Substitutions in a nanobody designed against a phosphocarrier protein

The target, a phosphocarrier protein from Eubacteriales: MLEKKIIVKEQNGLHARPAGAVVKIAGEFKSRVYIDVNGKKANAKSIMGVMSLGVKENQEITIIVDGEDEGDALNALVKLIESNFEI

The starting binder, a 126-residue nanobody: QVQLVESGGGLVQAGGSLRLSCAVSGRTSSVAESGWFRQAPGKEREFVATIIVETGRILYADSVKGRFTISRDTAKNMVFLQMNSLKIEDTALYYCAVTLKLTPSTSPSDIGKIYWGQGTQVTVSS

Folding the sequences together gives this model.
Amino acid sequence: MLEKKIIVKEQNGLHARPAGAVVKIAGEFKSRVYIDVNGKKANAKSIMGVMSLGVKENQEITIIVDGEDEGDALNALVKLIESNFEI
Amino acid sequence: QVQLVESGGGLVQAGGSLRLSCAVSGRTSSVAESGWFRQAPGKEREFVATIIVETGRILYADSVKGRFTISRDTAKNMVFLQMNSLKIEDTALYYCAVTLKLTPSTSPSDIGKIYWGQGTQVTVSS
């Protein structure tokens, strides 16, 4: 299991489009992927779940990955977020 | 492409129950998750519940946890929301929502696409 804190810089946070991008990337991996925000945890393979976190611009989130490909999954999600959800 | 038709809203006294239904048609084998959102007067639309089709995993908003139950009938392509112990604060227009499975060929404009029903009004009176 790996964890990483990262800041979401997207202007409207994890609204539907960024949430969709997260789900698309997370879905490429066999690992479980979660996003935690202030104790609220959502499955990063669920668009509605990611949106439910209410993440805003410049808010810190924790990415949690657990599985056989967890290193690759974490790296891909960090790159996605650093690219401002470009896919 | 995907149509959603909600039903089951109405007027109910506080402490009462209602069951919302949503009939989903079109591309139903491609549905990735089904859920419910609501919008109270003067407020933004807020998440209520979702279920992931493939795994059956469910998430509820904290404000409804323990009182509301989401379920699906896969054979009939129906999504339900059983609402118990209703409070005045639950008064809202309730929307059924679905997302479709994302694939490598999914166009950029379809990423994050949510299909919405027209909504069904739930009014909780004292």

The site takes in two helical stretches of the target, one bearing G20, A21 and K24 and the other I47, M48, M51 and S52, along with the loop residues S46 and I87. At the start, the binder's CDR3 lies against both stretches, its CDR1 and CDR2 meet S46 and M48, and its framework residues F37 and F47 rest on target M48 and S52, respectively. Numbering is sequential along each chain and follows no antibody scheme.

The structures and binding outcomes here are all predictions, with no experiment behind them. Each candidate carries substitutions in the binder and is compared with its parent, the best design up to that point.

1. Is the nanobody a worse binder than its parent after R57→I + I111→D + G112→K? Yes, it is predicted to bind far worse, and the parent stays. In the parent, I111 of CDR3 lies against target G20, A21, K24 and I87, while G112 grazes a patch that includes target R17 and I47. The candidate has no reliable pose, but two new charges probably suit this largely nonpolar contact poorly. Any relief from removing binder R57, close to the like-charged target R32, is not enough.

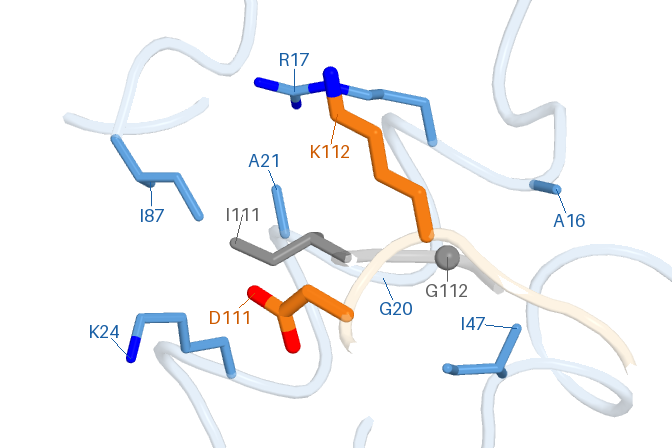
I111→D + G112→K laid onto the parent's pose, with old side chains in gray, new ones in orange and target residues, including R17, G20, K24 and I47, in blue. Here and below, any dashes link polar atoms that lie close in one sampled model; a bond that most other predictions lack is treated as absent in the text.

2. What is the binding consequence of L59→H + A97→G + T99→I? Predicted binding is reduced, so none is kept. Binder positions 59 and 97 only brush the target before and after. In CDR3, I99 keeps the threonine's contact with target I47 and adds M48, which binder I114 now reaches too. However, the loop loses its packing against target V23 and A21, and the backbone hydrogen bond from T103 to target K24. Gains on one helix may come at the other's expense.

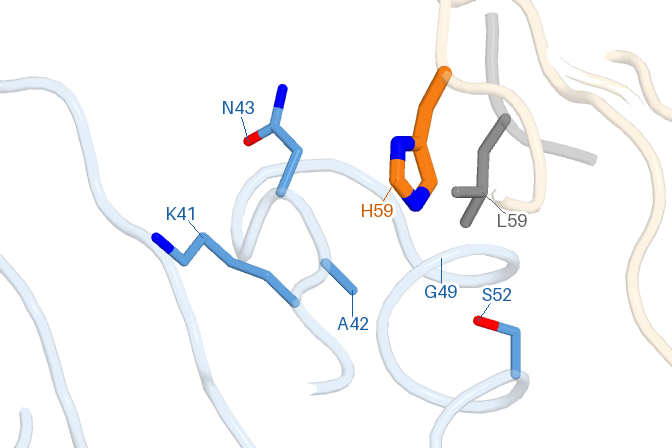
L59→H beside target K41, A42, N43, G49 and S52.

3. Does L59→M + I111→L + G112→Y enhance binding? No, it reduces modelled binding, and the parent stands. M59 in CDR2 settles against target A42 and G49, and Y112 reaches target V23 and I47. Yet L111 holds only target K24, giving up G20, A21 and I87, and binder L102, T103 and I114 each lose a contact. The bulky tyrosine may prop CDR3 away from the surface, though the leucine's different shape could also matter.

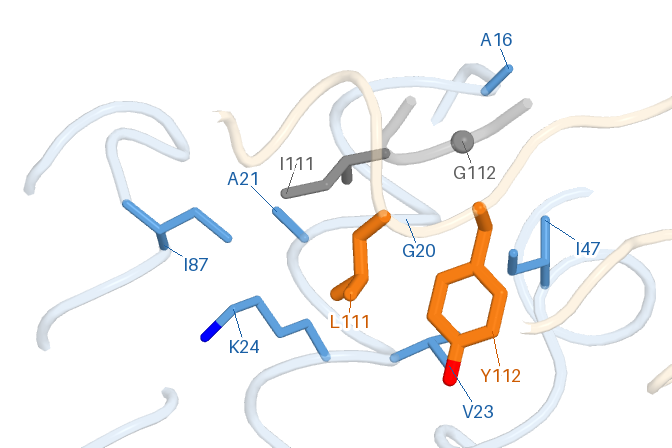
I111→L + G112→Y with target G20, A21, V23, K24, I47 and I87.

4. How does L102→I change affinity for the target? It is predicted to raise it, and this candidate becomes the parent. This CDR3 residue lies against target V23 and K24 as either leucine or isoleucine. Elsewhere, binder T103 loses its backbone hydrogen bond to target K24, and I111 its contact with target A21. Branching nearer the backbone may steady the loop, but the contacts themselves do not explain the gain.

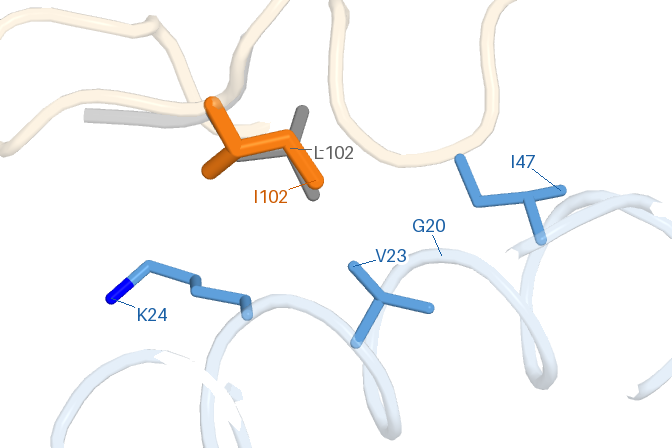
L102→I next to target G20, V23, K24 and I47.

5. What is the expected binding outcome of E33→Q? Binding is probably much diminished, and the substitution is dropped. In the parent, E33 of CDR1 hydrogen-bonds to target S46 and to the backbone of I47 and M48, while nestling against those residues. With glutamine, no dependable pose emerges. Backbone NH groups at the start of a helix are good partners for a carboxylate, so the likely problem is that glutamine, although similar in size, lacks the charge and one accepting oxygen.

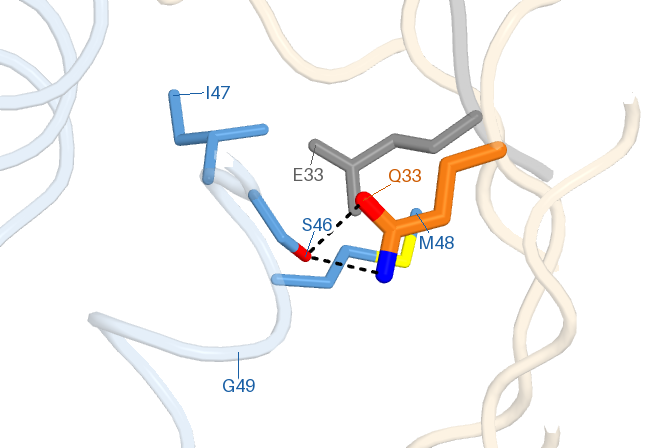
E33→Q at target S46, I47, M48 and G49.

6. Does S34→G + I111→A leave the nanobody a worse binder than its parent? Yes, computed binding is far worse, and the parent is retained. S34 in CDR1 only skims target M48, whereas I111 covers target G20, K24 and I87. The candidate cannot be placed with confidence. Losing most of the isoleucine's nonpolar surface is the likelier cause, although this pair does not separate the two effects.

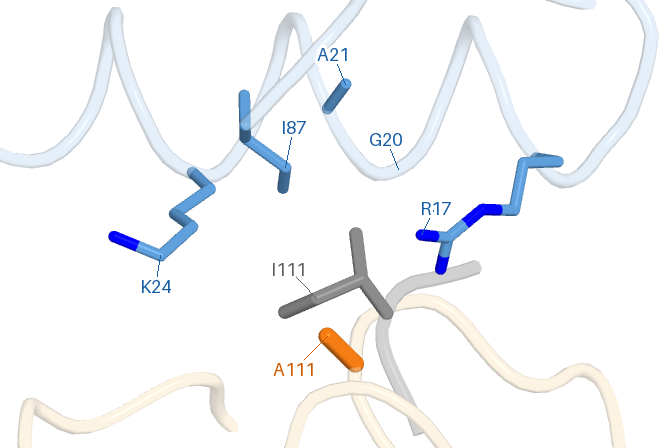
I111→A laid onto the parent's pose, near target R17, G20, A21, K24 and I87.

7. What does T50→M + G112→F mean for binding? The prediction is reduced binding, so neither carries forward. Position 50 in CDR2 contacts target M48 either way. F112 now presses on target G20 and K24, while binder I111 loses G20 and I102 loses K24, suggesting that the ring displaces its neighbours. Binder I52 also leaves target S46. A new salt bridge from binder D62 to target K40 and extra packing on target I47 and M48 do not compensate.

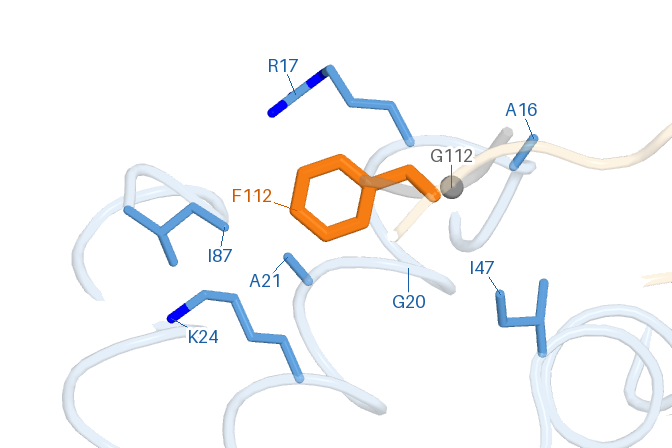
G112→F among target A16, R17, G20, A21, K24, I47 and I87.

8. Is binding enhanced by P108→D + G112→F? No, it is predicted to fall, and the parent stays. Binder position 108 has no lasting target contact in either form. F112 rests on target G20 and I47, and the whole pose shifts: binder F47, T50 and I52 come away from target S52, M48 and S46, respectively. Binder E44 gains a salt bridge to target K40, but R57 ends up near the like-charged target K45. Again, there seems to be too little room for a ring at 112.

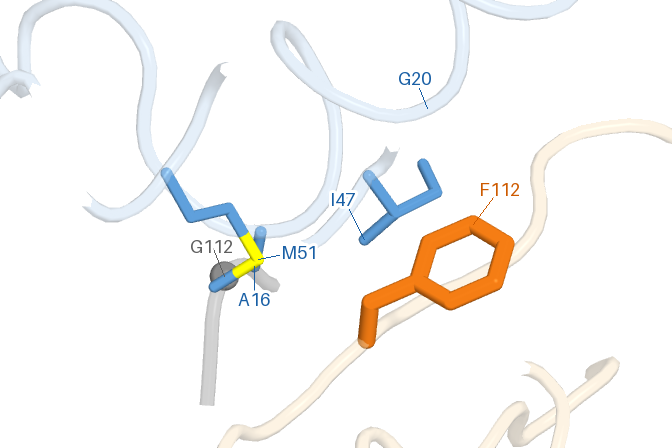
G112→F with target A16, G20, I47 and M51, the parent laid onto the candidate's pose.

9. How does L59→I affect affinity? It lowers predicted affinity sharply and is not kept. The leucine lightly touches target G49 and S52, the isoleucine lightly touches S46 and G49, and binder F47 gains contact with target M48. These small differences do not account for so large a loss. The same exchange that helps at binder position 102 is costly here, so even a conservative substitution depends on its setting.

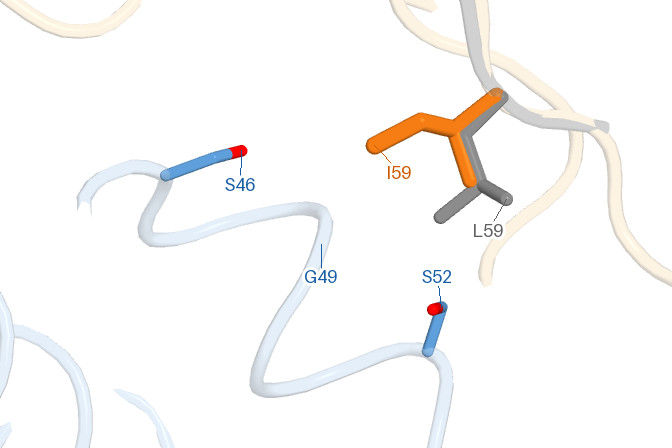
L59→I near target S46, G49 and S52.

10. What binding outcome is expected from I114→Q? Binding is probably greatly diminished, and the parent stands. I114 in CDR3 lies against target M51, a pairing of two hydrophobic side chains, and the glutamine candidate finds no convincing pose. A polar amide would presumably have to shed water here without finding a good hydrogen-bond partner in return.

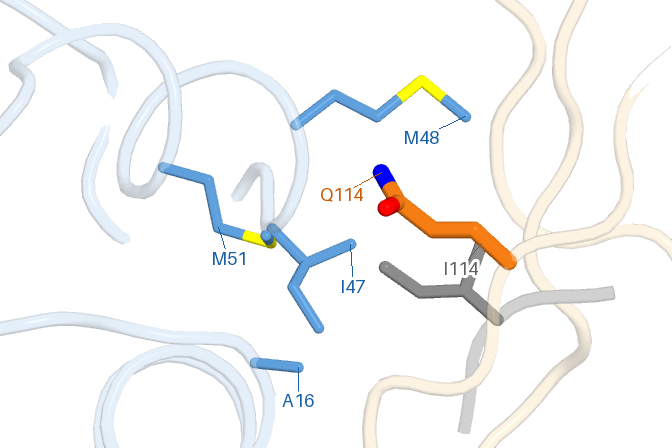
I114→Q beside target A16, I47, M48 and M51.

11. Is binding worse than the parent's after L59→N + I102→W? Yes, it is modelled as worse, and both are dropped. N59 loses the leucine's light contact with target G49 and S52. W102 keeps target K24 but loses V23, despite its greater size. Either change could be responsible, since one replaces a nonpolar side chain with a polar one and the other puts a broad ring where a compact side chain fits.

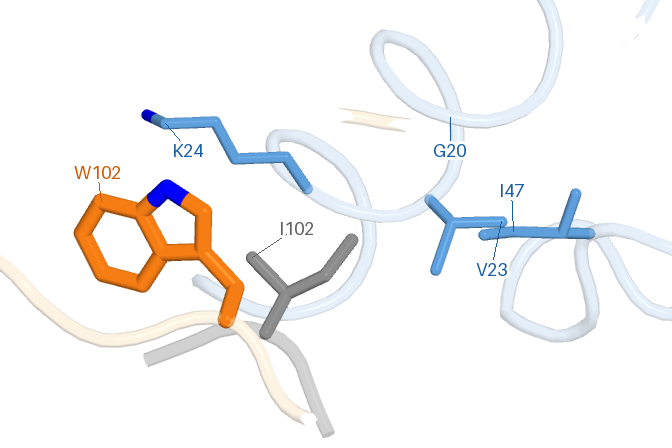
I102→W facing target G20, V23, K24 and I47.

12. What is the consequence of R57→S + T99→V + D110→E for binding? Predicted binding is enhanced, and all three pass into the new parent. Binder positions 57 and 110 make no persistent target contact in either parent or candidate. V99 sits against target I47 as threonine does, but has a methyl in place of the hydroxyl, which plausibly suits that hydrophobic neighbour with little added bulk. The gain cannot be assigned to any one substitution.

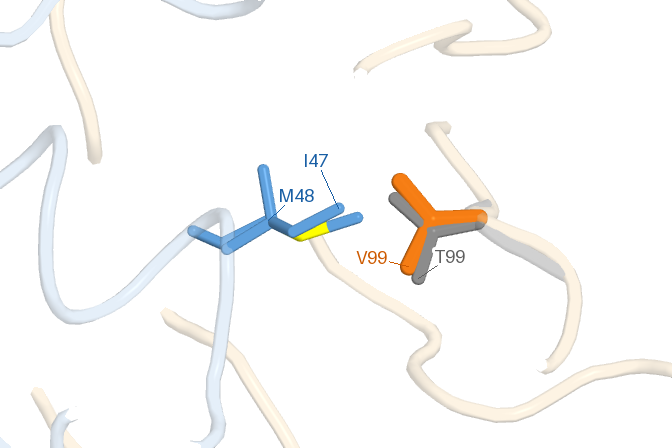
T99→V with target I47 and M48.

13. Does E33→M + P108→Q enhance binding to the target? No, it greatly reduces computed binding, and the parent is unchanged. Binder P108 only grazes target R17, while E33 supplies the hydrogen bonds to target S46 and the backbone of I47 and M48. The candidate has no trustworthy pose. Methionine cannot replace those bonds, which makes it the main suspect, in line with the result for E33→Q alone.

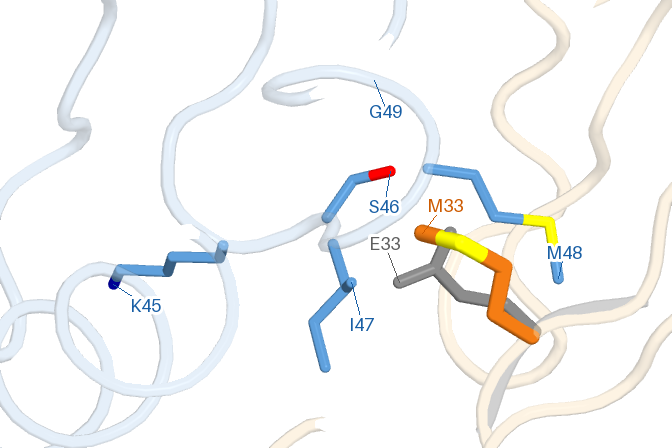
E33→M laid onto the parent's pose, with target K45, S46, I47, M48 and G49.

14. How does S34→G + K101→P change affinity? It is expected to raise it, and this candidate becomes the parent. Binder position 34 still just brushes target M48, and 101 in CDR3 still has no steady contact. The gains appear in CDR2: I52 meets target K45, S57 hydrogen-bonds to target N43, and L59 settles on target G49. Meanwhile, binder I102 lets go of target V23. Glycine may make room and proline may stiffen CDR3, but their separate contributions are unknown.

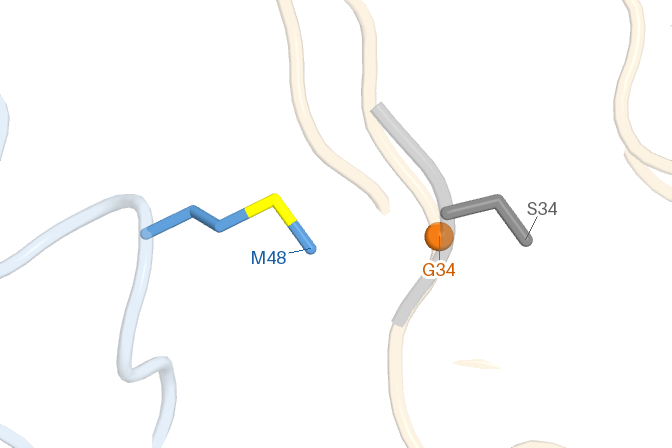
S34→G next to target M48.

15. Does the nanobody bind worse than its parent after G112→W? Yes, it is predicted to bind far worse, so glycine stays. G112 passes close to target A16, G20 and I47, and with tryptophan there the binder has no reliable placement. This lone substitution supports what the lysine, tyrosine and phenylalanine candidates suggest: CDR3 probably runs too near the target here to accept a large side chain.

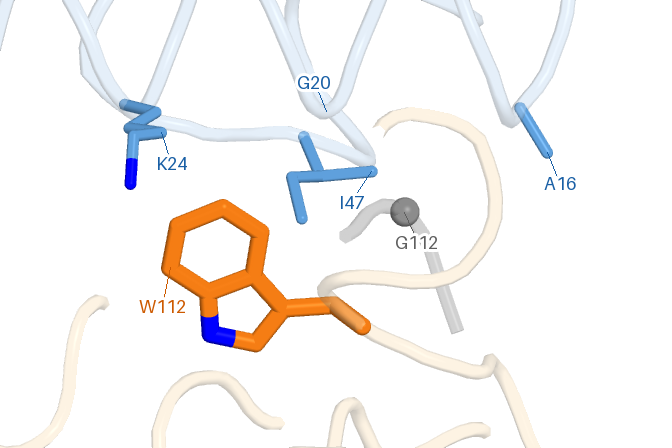
G112→W with target A16, G20, K24 and I47.

16. What happens to binding with G34→M + T106→S + S109→G? Modelled binding is greatly reduced, and none is kept. Binder positions 106 and 109 in CDR3 have no stable target contact before or after. M34, like the glycine, only skims target M48, but binder I52 loses target K45 and S57 loses its hydrogen bond to target N43. Both contacts first appear in the candidate that introduces G34, so bulk here may unseat CDR2, though the other substitutions could contribute.

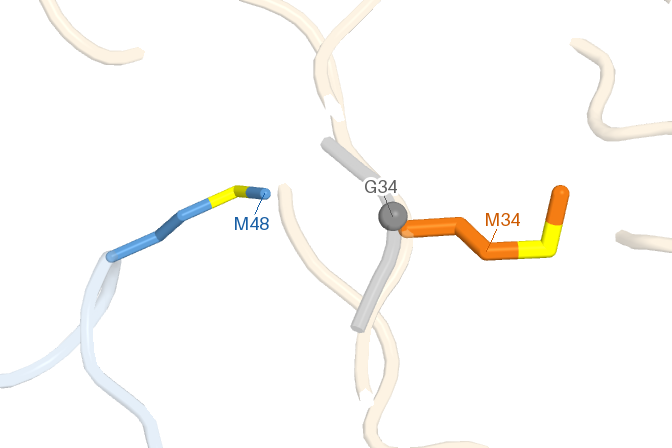
G34→M beside target M48.

17. Is E33→D + G34→M + I111→V a combination that enhances binding? No, predicted binding drops steeply, and the parent stays. D33 preserves the glutamate's hydrogen bonds, while V111 trades target K24 for A21. The CDR2 contacts with target K45 and N43 vanish again, as in the other candidate with M34, and binder F47 leaves target M48. New contacts, including binder F37 with target M51 and a salt bridge from binder D62 to target K40, do not make up the difference. Whether aspartate alone would be tolerated remains open.

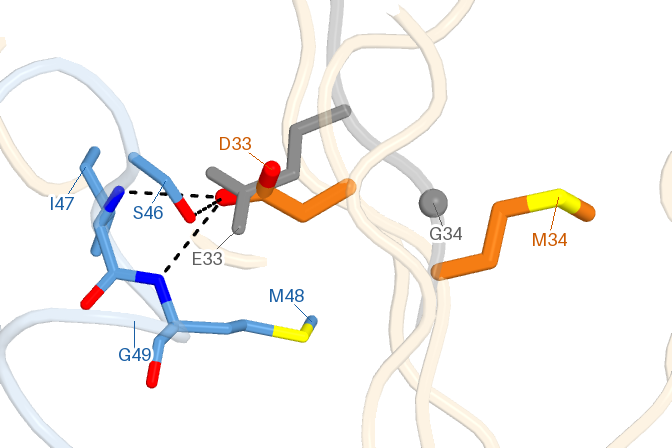
E33→D + G34→M at target S46, I47, M48 and G49.

The best design overall is candidate 14, which carries S34→G + R57→S + T99→V + K101→P + L102→I + D110→E. It is predicted to bind far better than the starting nanobody, and its interface is modelled with confidence.

Its sequence: QVQLVESGGGLVQAGGSLRLSCAVSGRTSSVAEGGWFRQAPGKEREFVATIIVETGSILYADSVKGRFTISRDTAKNMVFLQMNSLKIEDTALYYCAVVLPITPSTSPSEIGKIYWGQGTQVTVSS

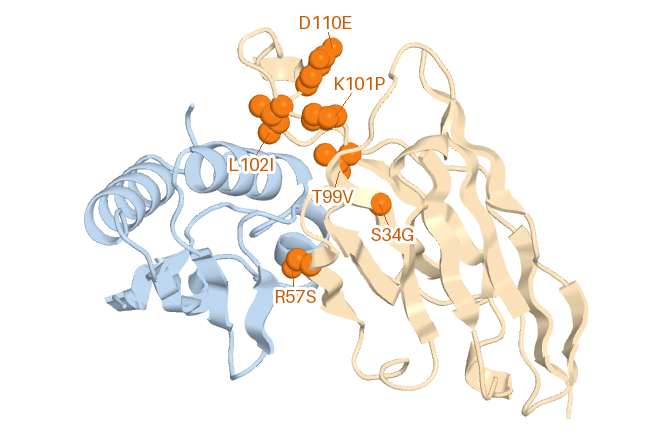
The whole final complex, with the target in pale blue, the binder in pale orange and the side chains that differ from the start as orange spheres.

What, then, does this target want from a binder? The predictions favor a polar anchor surrounded by closely fitted hydrophobic side chains. The anchor is binder E33, whose carboxylate bonds to target S46 and the backbone of I47 and M48. Binder F37, F47, T50 and A97 surround target M48. In CDR3, branched nonpolar residues are favored: V99 on target I47, I102 on target K24, I111 across target G20, K24 and I87, and I114 on target I47 and M51. In CDR2, the best design has I52 on target K45 and S46, S57 bonded to target N43, and L59 on target G49.

The predictions also favor glycine at binder positions 34 and 112. They argue most directly against a neutral residue at 33, a polar one at 114, isoleucine at 59 and bulk at 112. Methionine at 34 and replacements for I111 also fare poorly, though these appear only in combinations. Added contacts are not enough in themselves, since several candidates gain packing or a salt bridge while disturbing the existing fit and are predicted to bind worse.